The binder covered a largely hydrophobic surface of the NADPH-dependent F420 reductase from Actinomycetes, made up of an exposed strand, the N-terminal segment beside it, and a patch of aromatic and aliphatic side chains on nearby helices and loops. A 94-residue minibinder, it paired its fourth strand with the target's strand and laid its first helix across the patch.

Target sequence: MPVAPLAGKTVIDTCNYGSERDGHIPELDSKTLTSSELLQRYVPDALPVKAFHTIFFKHLLSLARPTGAADRPYLPIAGNSASAKAAVSEFIQSIGYGLVDGGPLADSWRQEPGTPVWGTPYGPFSDEEGRPVGEDAIRAALATATR

Starting binder sequence: DDGETFTVEFEFKKPSDVDEEKFDLGDDLGYQFLLLILRFAKSVPAELKIVIILDGKTIWLMLEFRRDGKDIVVFNKIPATKAAKKRARELRKQ

Structure prediction before any mutation:
């Protein structure tokens, strides 16, 4: 994990942990930490914001809509720094998405693989067009997550 | 060799200066995601630094957008497959 290049910077964490793919990481398997909390431990001087991790890249491309569109899609984020989340939010909005602030990195388990907000709301990967997902649906998906 | 380690950096005055064909690291979803972010960010008024780090079994990919002293980094990792390592070594030589 490269540490020095990230110090002092807002860091968008797009990563998803999967033990089949990444091997077993005890702190994540035991749910003692979220994957973004583990990232923060490796880069203590960075300002991580979890973003873009819940959407298939073809859906990210196809679903973008202008500001004000009735079907404007939304993405969840998480982070410990209000200023870092604000910067990432501006970026998300500039590329055709709304956002739902899902709270601190400790709560980002609600957005990890296997949770209601992860992938499924935007439709199956076989439907490359996907389905735009509004703000209330993202909030509801985050609220219904269990661990 | 799963112990091989190096870093390659490229700086651009703006994201639209990037020649995407030069940075083709294959079909891995982690890389494809970062390419998509780069494409969306083409009009962002920022300098861009691309950092590629081979660290044994992993290639780390970083897009650093720099504007007015503020830095936003988007990063991901991909497996250091034989093909991806070959491409990373070619980039290093430039």
């Amino acid at each position: 994990m490269p540490v020095a290049p990230l110090a002092g910077k807002t860091v968008i964490d797009t990563c998803n942990y999967g033990s089949e793919r990444d091997g077993h990481i005890p702190e994540l398997d035991s749910k003692t930490l979220t994957s973004s909390e583990l990232l923060q431990r490796y880069v203590p001087d960075a300002l991580p914001v979890k973003a873009f991790h819940t959407i298939f890249f073809k859906h990210l491309l196809s679903l973008a809509r202008p500001t004000g569109a009735a079907d404007r899609p939304y993405l969840p984020i998480a982070g410990n720094s209000a200023s870092a989340k604000a910067a990432v939010s501006e970026f998300i909005q500039s590329i055709g998405y709304g956002l739902v602030d899902g709270g601190p990195l400790a709560d980002s388990w609600r957005q990890e693989p296997g949770t209601p907000v992860w992938g499924t709301p935007y439709g199956p990967f076989s439907d490359e067009e996907g389905r735009p997902v509004g703000e209330d649906a993202i909030r509801a998906a985050l609220a219904t997550a269990t661990r | 060799d799963d112990g091989e380690t190096f870093t390659v950096e490229f700086e651009f005055k703006k994201p639209s200066d990037v020649d995407e064909e030069k940075f083709d690291l294959g079909d891995d979803l982690g890389y494809q995601f970062l390419l998509l972010i780069l494409r969306f960010a083409k009009s962002v008024p920022a300098e861009l630094k691309i950092v590629i780090i081979l660290d044994g079994k992993t290639i780390w990919l970083m897009l650093e957008f720099r504007r007015d002293g503020k830095d936003i980094v988007v990063f991901n990792k991909i497996p250091a497959t034989k093909a991806a390592k070959k491409r990373a070594r070619e980039l290093r030589k430039q």

All structures here were predicted, and each verdict on binding was computed from the predicted interface rather than measured. Every trial mutated the baseline, meaning the best binder up to that point.

## Trial 1: F40L

Binder F40, on the first helix, lay against target L60, L61 and I95. With leucine in its place, the design was far more likely to bind, by the model, and became the baseline. L40 kept those partners, while binder F33, V74 and F75 gained target I55, F91 and P2, respectively, and binder L36 lost target L60. The smaller side chain probably let the whole binder settle more closely.

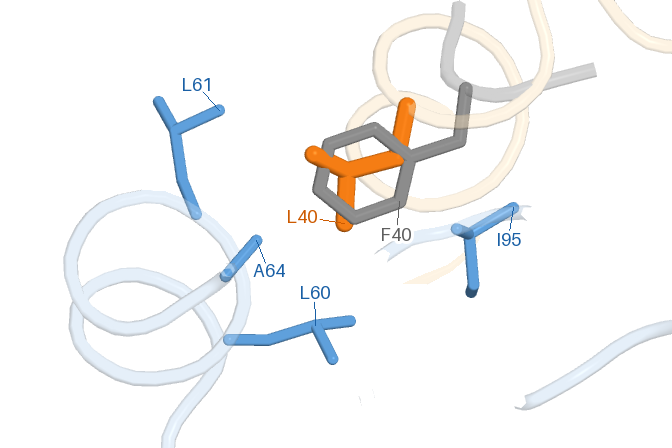
F40L beside target L60, L61, A64 and I95, with the old side chain gray, the new one orange and target residues blue. Only one of the repeated predictions is pictured each time, with dashes for its possible hydrogen bonds; the text counts only contacts that most of the models share.

## Trial 2: F33M/F65K

Binder F33 reached from the helix to target T14, F52, I55, F57 and L60, and F65 on the binder's third strand touched target F91. The model rated the double mutant less likely to bind. M33 gave up target T14 and F52, and K65 found no stable partner. Either lost ring could have been responsible, since both had covered hydrophobic surface.

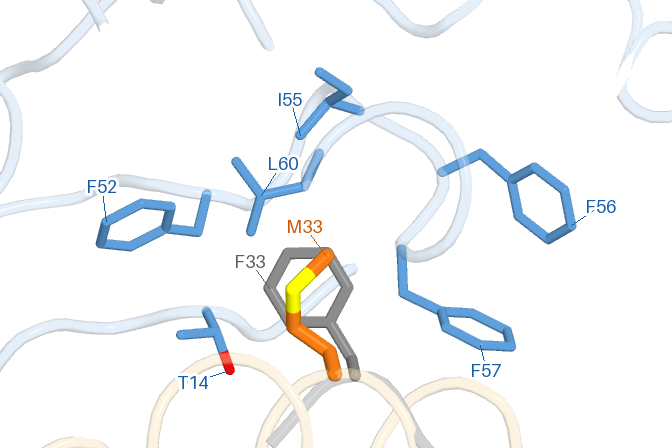
F33M among target T14, F52, I55, F57 and L60.

## Trial 3: A41R/I53M

On the binder's helix, A41 faced target F91, while I53 on its second strand met target P2. Predicted binding became far less likely. Both new residues kept these partners, but other contacts disappeared, including the salt bridge from binder D28 to target R21. A long, charged arginine may have fitted poorly in alanine's space, although it was not tested alone.

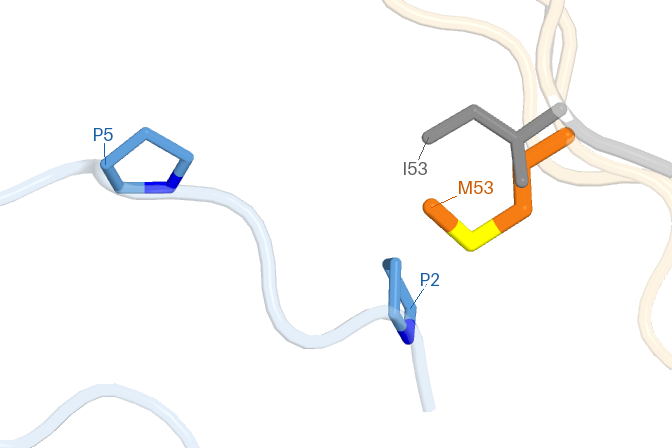
I53M near target P2 and P5.

## Trial 4: D55M

D55, on the binder's second strand, only grazed target M1. Methionine here left the design less likely to bind, according to the model. M55 packed against target M1 and P2, but binder F75 lost target P2 and C15, and binder D71 stopped packing on target K9. New contact at the edge apparently came at the expense of the paired strand.

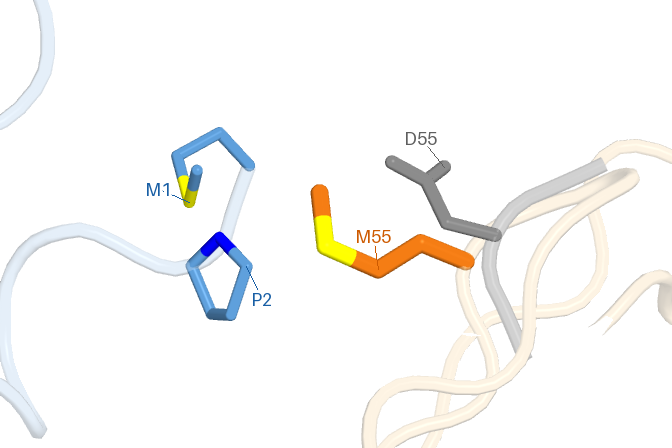
D55M beside target M1 and P2.

## Trial 5: D28W/I37Y

The binder's loop residue D28 formed a salt bridge with target R21, and its helix residue I37 touched target F52, L60 and F91. Together the mutations lowered the modelled likelihood of binding. W28 had no lasting contact, Y37 retained only target F52, and binder L29 and F33 also lost packing. Tyrosine's bulk and hydroxyl may have unsettled the helix on the hydrophobic patch.

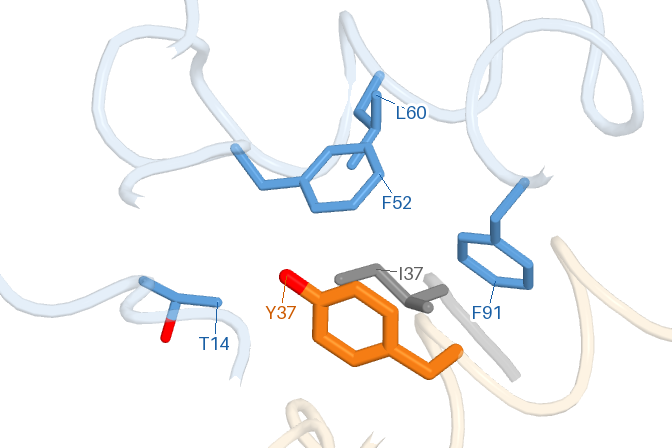
I37Y with target T14, F52, L60 and F91.

## Trial 6: F65L/V73Y

Binder F65 rested on target F91. V73, on the binder's fourth strand, touched target L6 and K9 and made backbone hydrogen bonds to T10 and I12. By the model, this variant was far less likely to bind. L65 kept its partner and Y73 added target V11, but binder W60 lost target P2, and binder M62 lost target P5 and L6. The ring at 73 plausibly displaced the target's N-terminal segment.

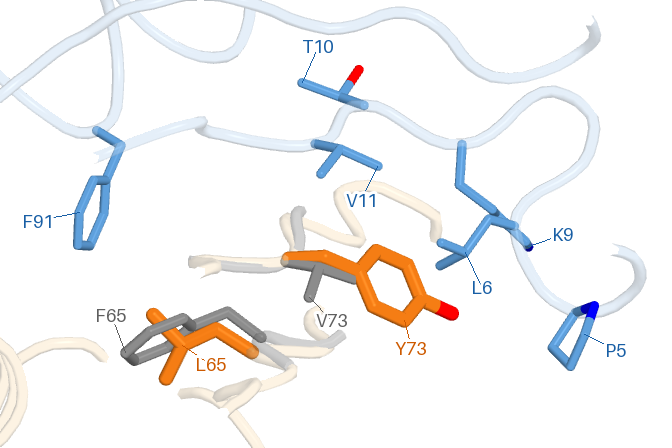
V73Y and F65L with target P5, L6, K9, T10, V11 and F91.

## Trial 7: F33L/D71S

Binder F33 sat among target T14, F52, I55, F57 and L60. D71, on the binder's fourth strand, had a salt bridge to target K9 and a backbone hydrogen bond to T10. The model judged the mutant more likely to bind, and both mutations joined F40L in the baseline.

L33 kept target T14, F52 and F57, and S71 simply packed on target K9. Although both positions lost contacts, binder N76 gained packing against target T14 and C15. Smaller side chains may have let the strand seat better there, but neither mutation could be credited separately.

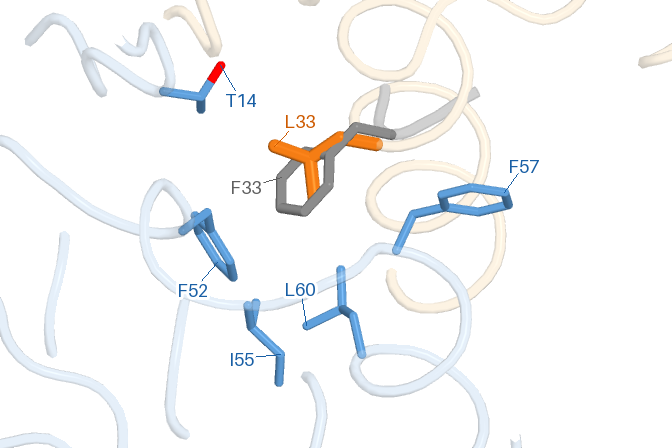
F33L among target T14, F52, I55, F57 and L60.

## Trial 8: I53Y

Binder I53 lay against target P2. With tyrosine there, the design was about as likely to bind in the model, and the baseline stayed. Y53 still touched that proline, and binder D55 gained a hydrogen bond to the backbone of target M1. This peripheral site seemed to have room for a ring without rewarding it.

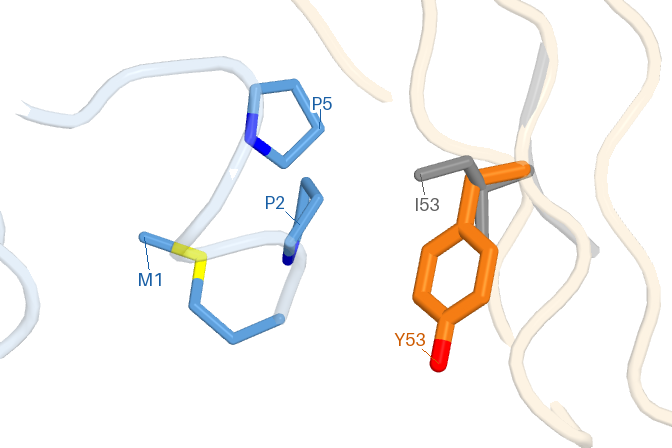
I53Y near target M1, P2 and P5.

## Trial 9: L29I/I72K

L29 on the binder's helix touched target F57, and I72 on its fourth strand touched target T10, I12 and A87. The predicted chance of binding hardly moved, and neither mutation was kept. I29 preserved its contact, while K72 exchanged target I12 for F91. Lysine's long hydrocarbon stem probably stood in for isoleucine.

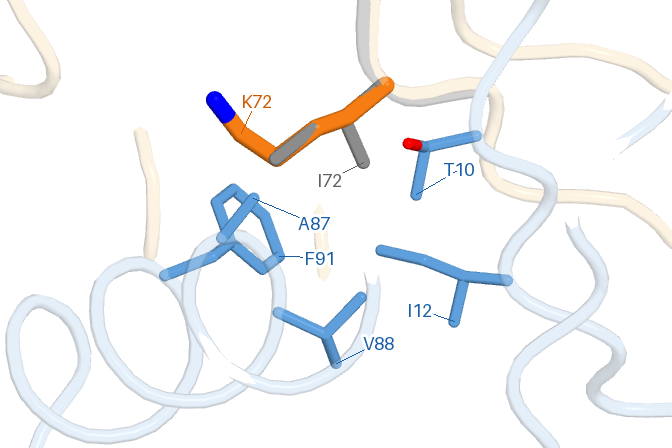
I72K with target T10, I12, A87, V88 and F91.

## Trial 10: L33F/N76R

Binder L33 contacted target T14, F52 and F57. N76, on the binder's fourth strand, hydrogen-bonded to target T14 and packed on T14 and C15. This pair made binding far less likely, by the model. The restored F33 missed target F57, and R76 kept the hydrogen bond but lost the packing. Binder F75 also came away from target P2 and L6. Two larger residues may have crowded the region around target T14.

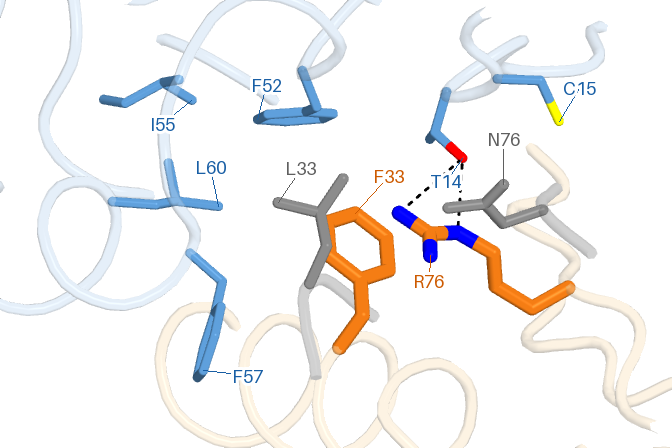
L33F and N76R around target T14, C15, F52 and F57.

## Trial 11: D55E/W60Y

Binder D55 lay just within reach of target M1, and W60 on the binder's third strand covered target M1 and P2. The model found binding about equally likely, so the baseline was retained. E55 hydrogen-bonded to the backbone of target M1, and Y60 kept tryptophan's partners, although binder K77 lost its salt bridge to target D22. A smaller aromatic ring appeared sufficient at 60.

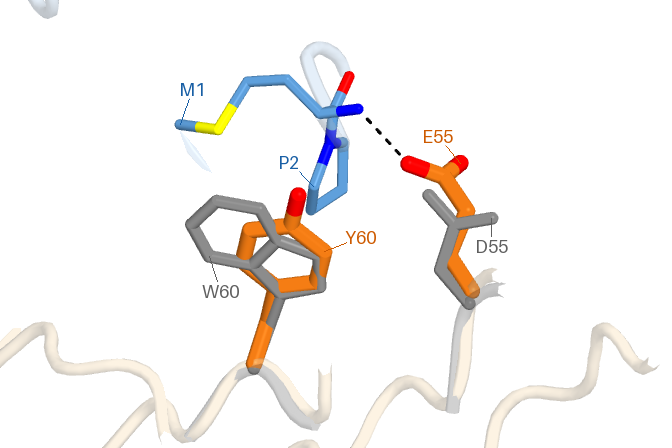
W60Y and D55E beside target M1 and P2.

## Trial 12: D28W/L40V

Binder D28 paired with target R21, while binder L40 nestled among target L60, L61, A64 and I95. The resulting design was far less likely to bind, by the model. W28 made no steady contact, and V40 reached only target L61 and I95. Valine was probably too short for the pocket and is less suited to helices, though the tryptophan may have contributed.

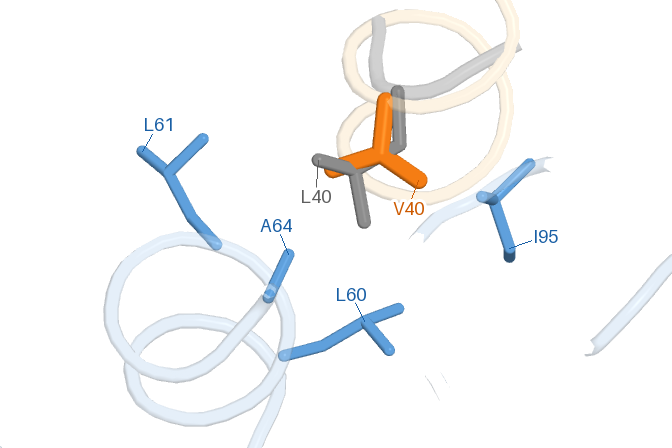
L40V facing target L60, L61, A64 and I95.

## Trial 13: V73S/F75H

On the binder's paired strand, V73 touched target L6 and K9, and its neighbor F75 touched target M1, P2, L6, V11, C15 and L39. The computed likelihood of binding fell steeply. S73 held only its backbone hydrogen bonds, H75 packed only on target V11, and binder M62 lost target P2, P5 and L6. The polar replacements seemed to dissolve a hydrophobic cluster that strand pairing could not replace.

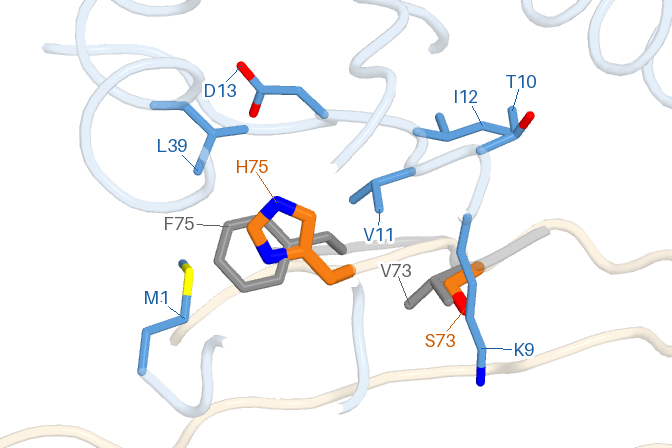
F75H and V73S with target M1, K9 through D13, and L39.

## Trial 14: S71A/N76Y

Binder S71 leaned on target K9, and binder N76 packed on target T14 and C15, with a hydrogen bond to the threonine. Binding was far less likely for this variant in the model. A71 gained a backbone hydrogen bond to target T10, but Y76 kept only target C15, and binder F75 lost its backbone bond to target I12. As with arginine, a large residue at 76 may have disturbed the strand, though neither was tested alone.

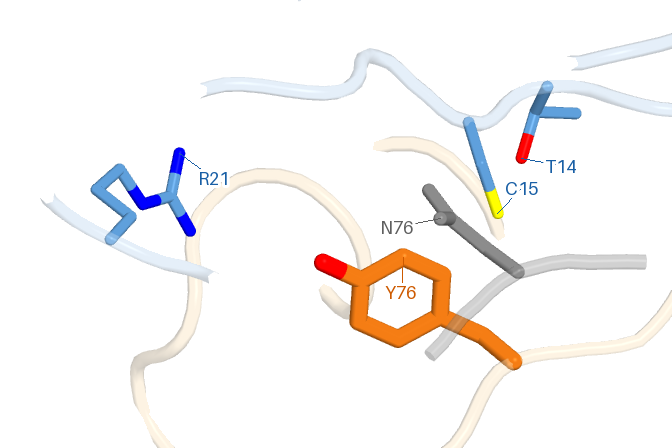
N76Y near target T14, C15 and R21.

## Trial 15: L36A/W60Y

L36 on the binder's helix touched target F57 and L61, and binder W60 covered target M1 and P2. The mutant came out about as likely to bind by the model, and was not adopted. Both new residues kept those partners, Y60 added a hydrogen bond to the backbone of target M1, and binder R39 reached target L61. Leucine's full length was apparently dispensable at 36.

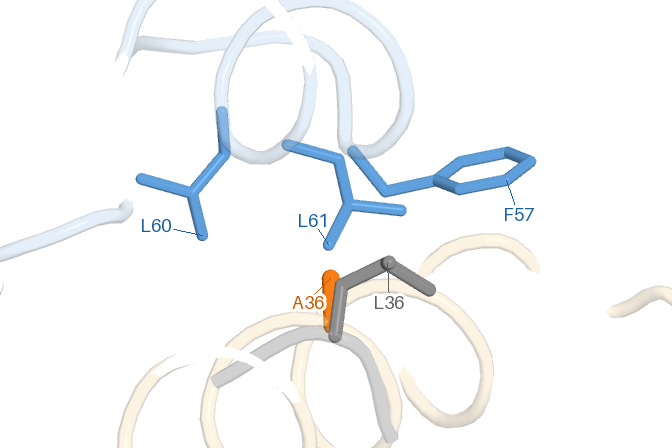
L36A beside target F57, L60 and L61.

## Trial 16: L40M/P79D

Binder L40 filled the space between target L60, L61, A64 and I95, while P79 on the binder's fourth strand brushed target R21. The model ranked this design far less likely to bind. M40 lost target A64, D79 remained marginal, and binder F75 and N76 lost some packing. Flexible methionine may have fitted less snugly than leucine, or removing proline may have altered the strand.

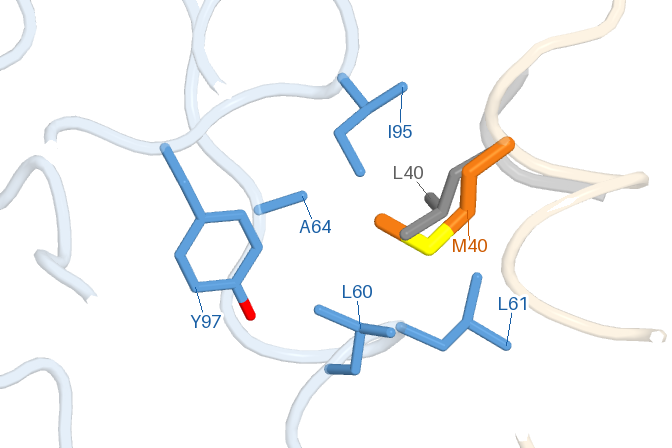
L40M among target L60, L61, A64, I95 and Y97.

## Trial 17: D28E

Binder D28 formed the loop's salt bridge to target R21. Lengthening it to glutamate left the predicted likelihood of binding essentially unchanged, and the baseline stood. E28 had no consistent target contact. The bridge therefore seemed to contribute little, which suggested that its loss alone did not explain the D28W trials.

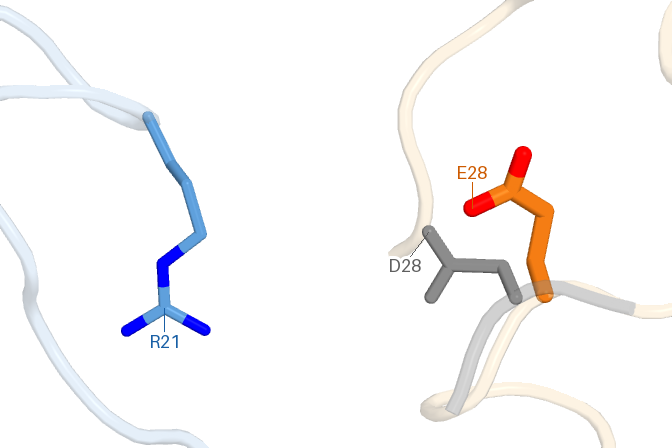
D28E near target R21.

## Trial 18: V73F/V74I

Binder V73 packed against target L6 and K9, and binder V74 against target I12. Enlarging both gave a design less likely to bind, by the model. F73 kept its backbone bonds and added target V11, and I74 added target F91, yet binder M62 lost target P2, P5 and L6. Every variant replacing V73 had cost M62 contacts, suggesting that valine's size and shape helped hold the target's N-terminal segment in place.

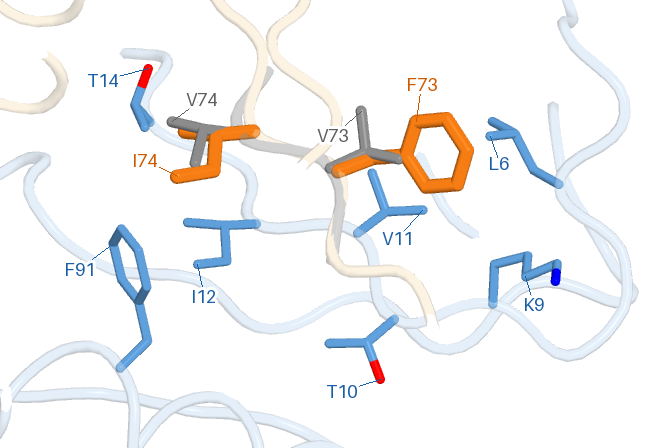
V73F and V74I with target L6, K9 through I12, T14 and F91.

## What the target wanted from a binder

The best design was F33L/F40L/D71S, from trial 7. By the model it was far more likely to bind than the start, and its interface was predicted with confidence.

Final binder sequence: DDGETFTVEFEFKKPSDVDEEKFDLGDDLGYQLLLLILRLAKSVPAELKIVIILDGKTIWLMLEFRRDGKSIVVFNKIPATKAAKKRARELRKQ

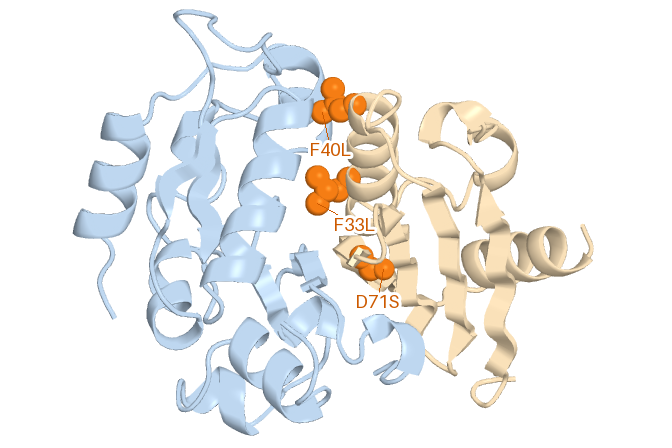
The final complex, with the target pale blue, the binder pale orange and the side chains of F33L, F40L and D71S as orange spheres.

The predictions favored a binder strand paired with the backbone of target T10, I12 and T14. Along it they preferred a compact valine at 73, a phenylalanine at 75 to gather target L6, V11, C15 and L39, and a small polar asparagine at 76 against target T14. On the binder's helix, the clearest preference was leucine at 40, among target L60, L61, A64 and I95. Leucine at 33, favored together with serine at 71, joined binder I37 and A41 in covering target F52, F57 and F91.

The predictions tolerated more variety at binder positions 29, 36, 53, 60 and 72, and the salt bridges to target R21 and D22 appeared optional. They disfavored methionine at 55 and, on the evidence of paired mutations, bulky residues at 37, 41, 73 and 76, polar ones at 73 and 75, and valine or methionine at 40. Overall, they favored side chains sized to preserve their neighbors' packing over those that added a local contact at its expense.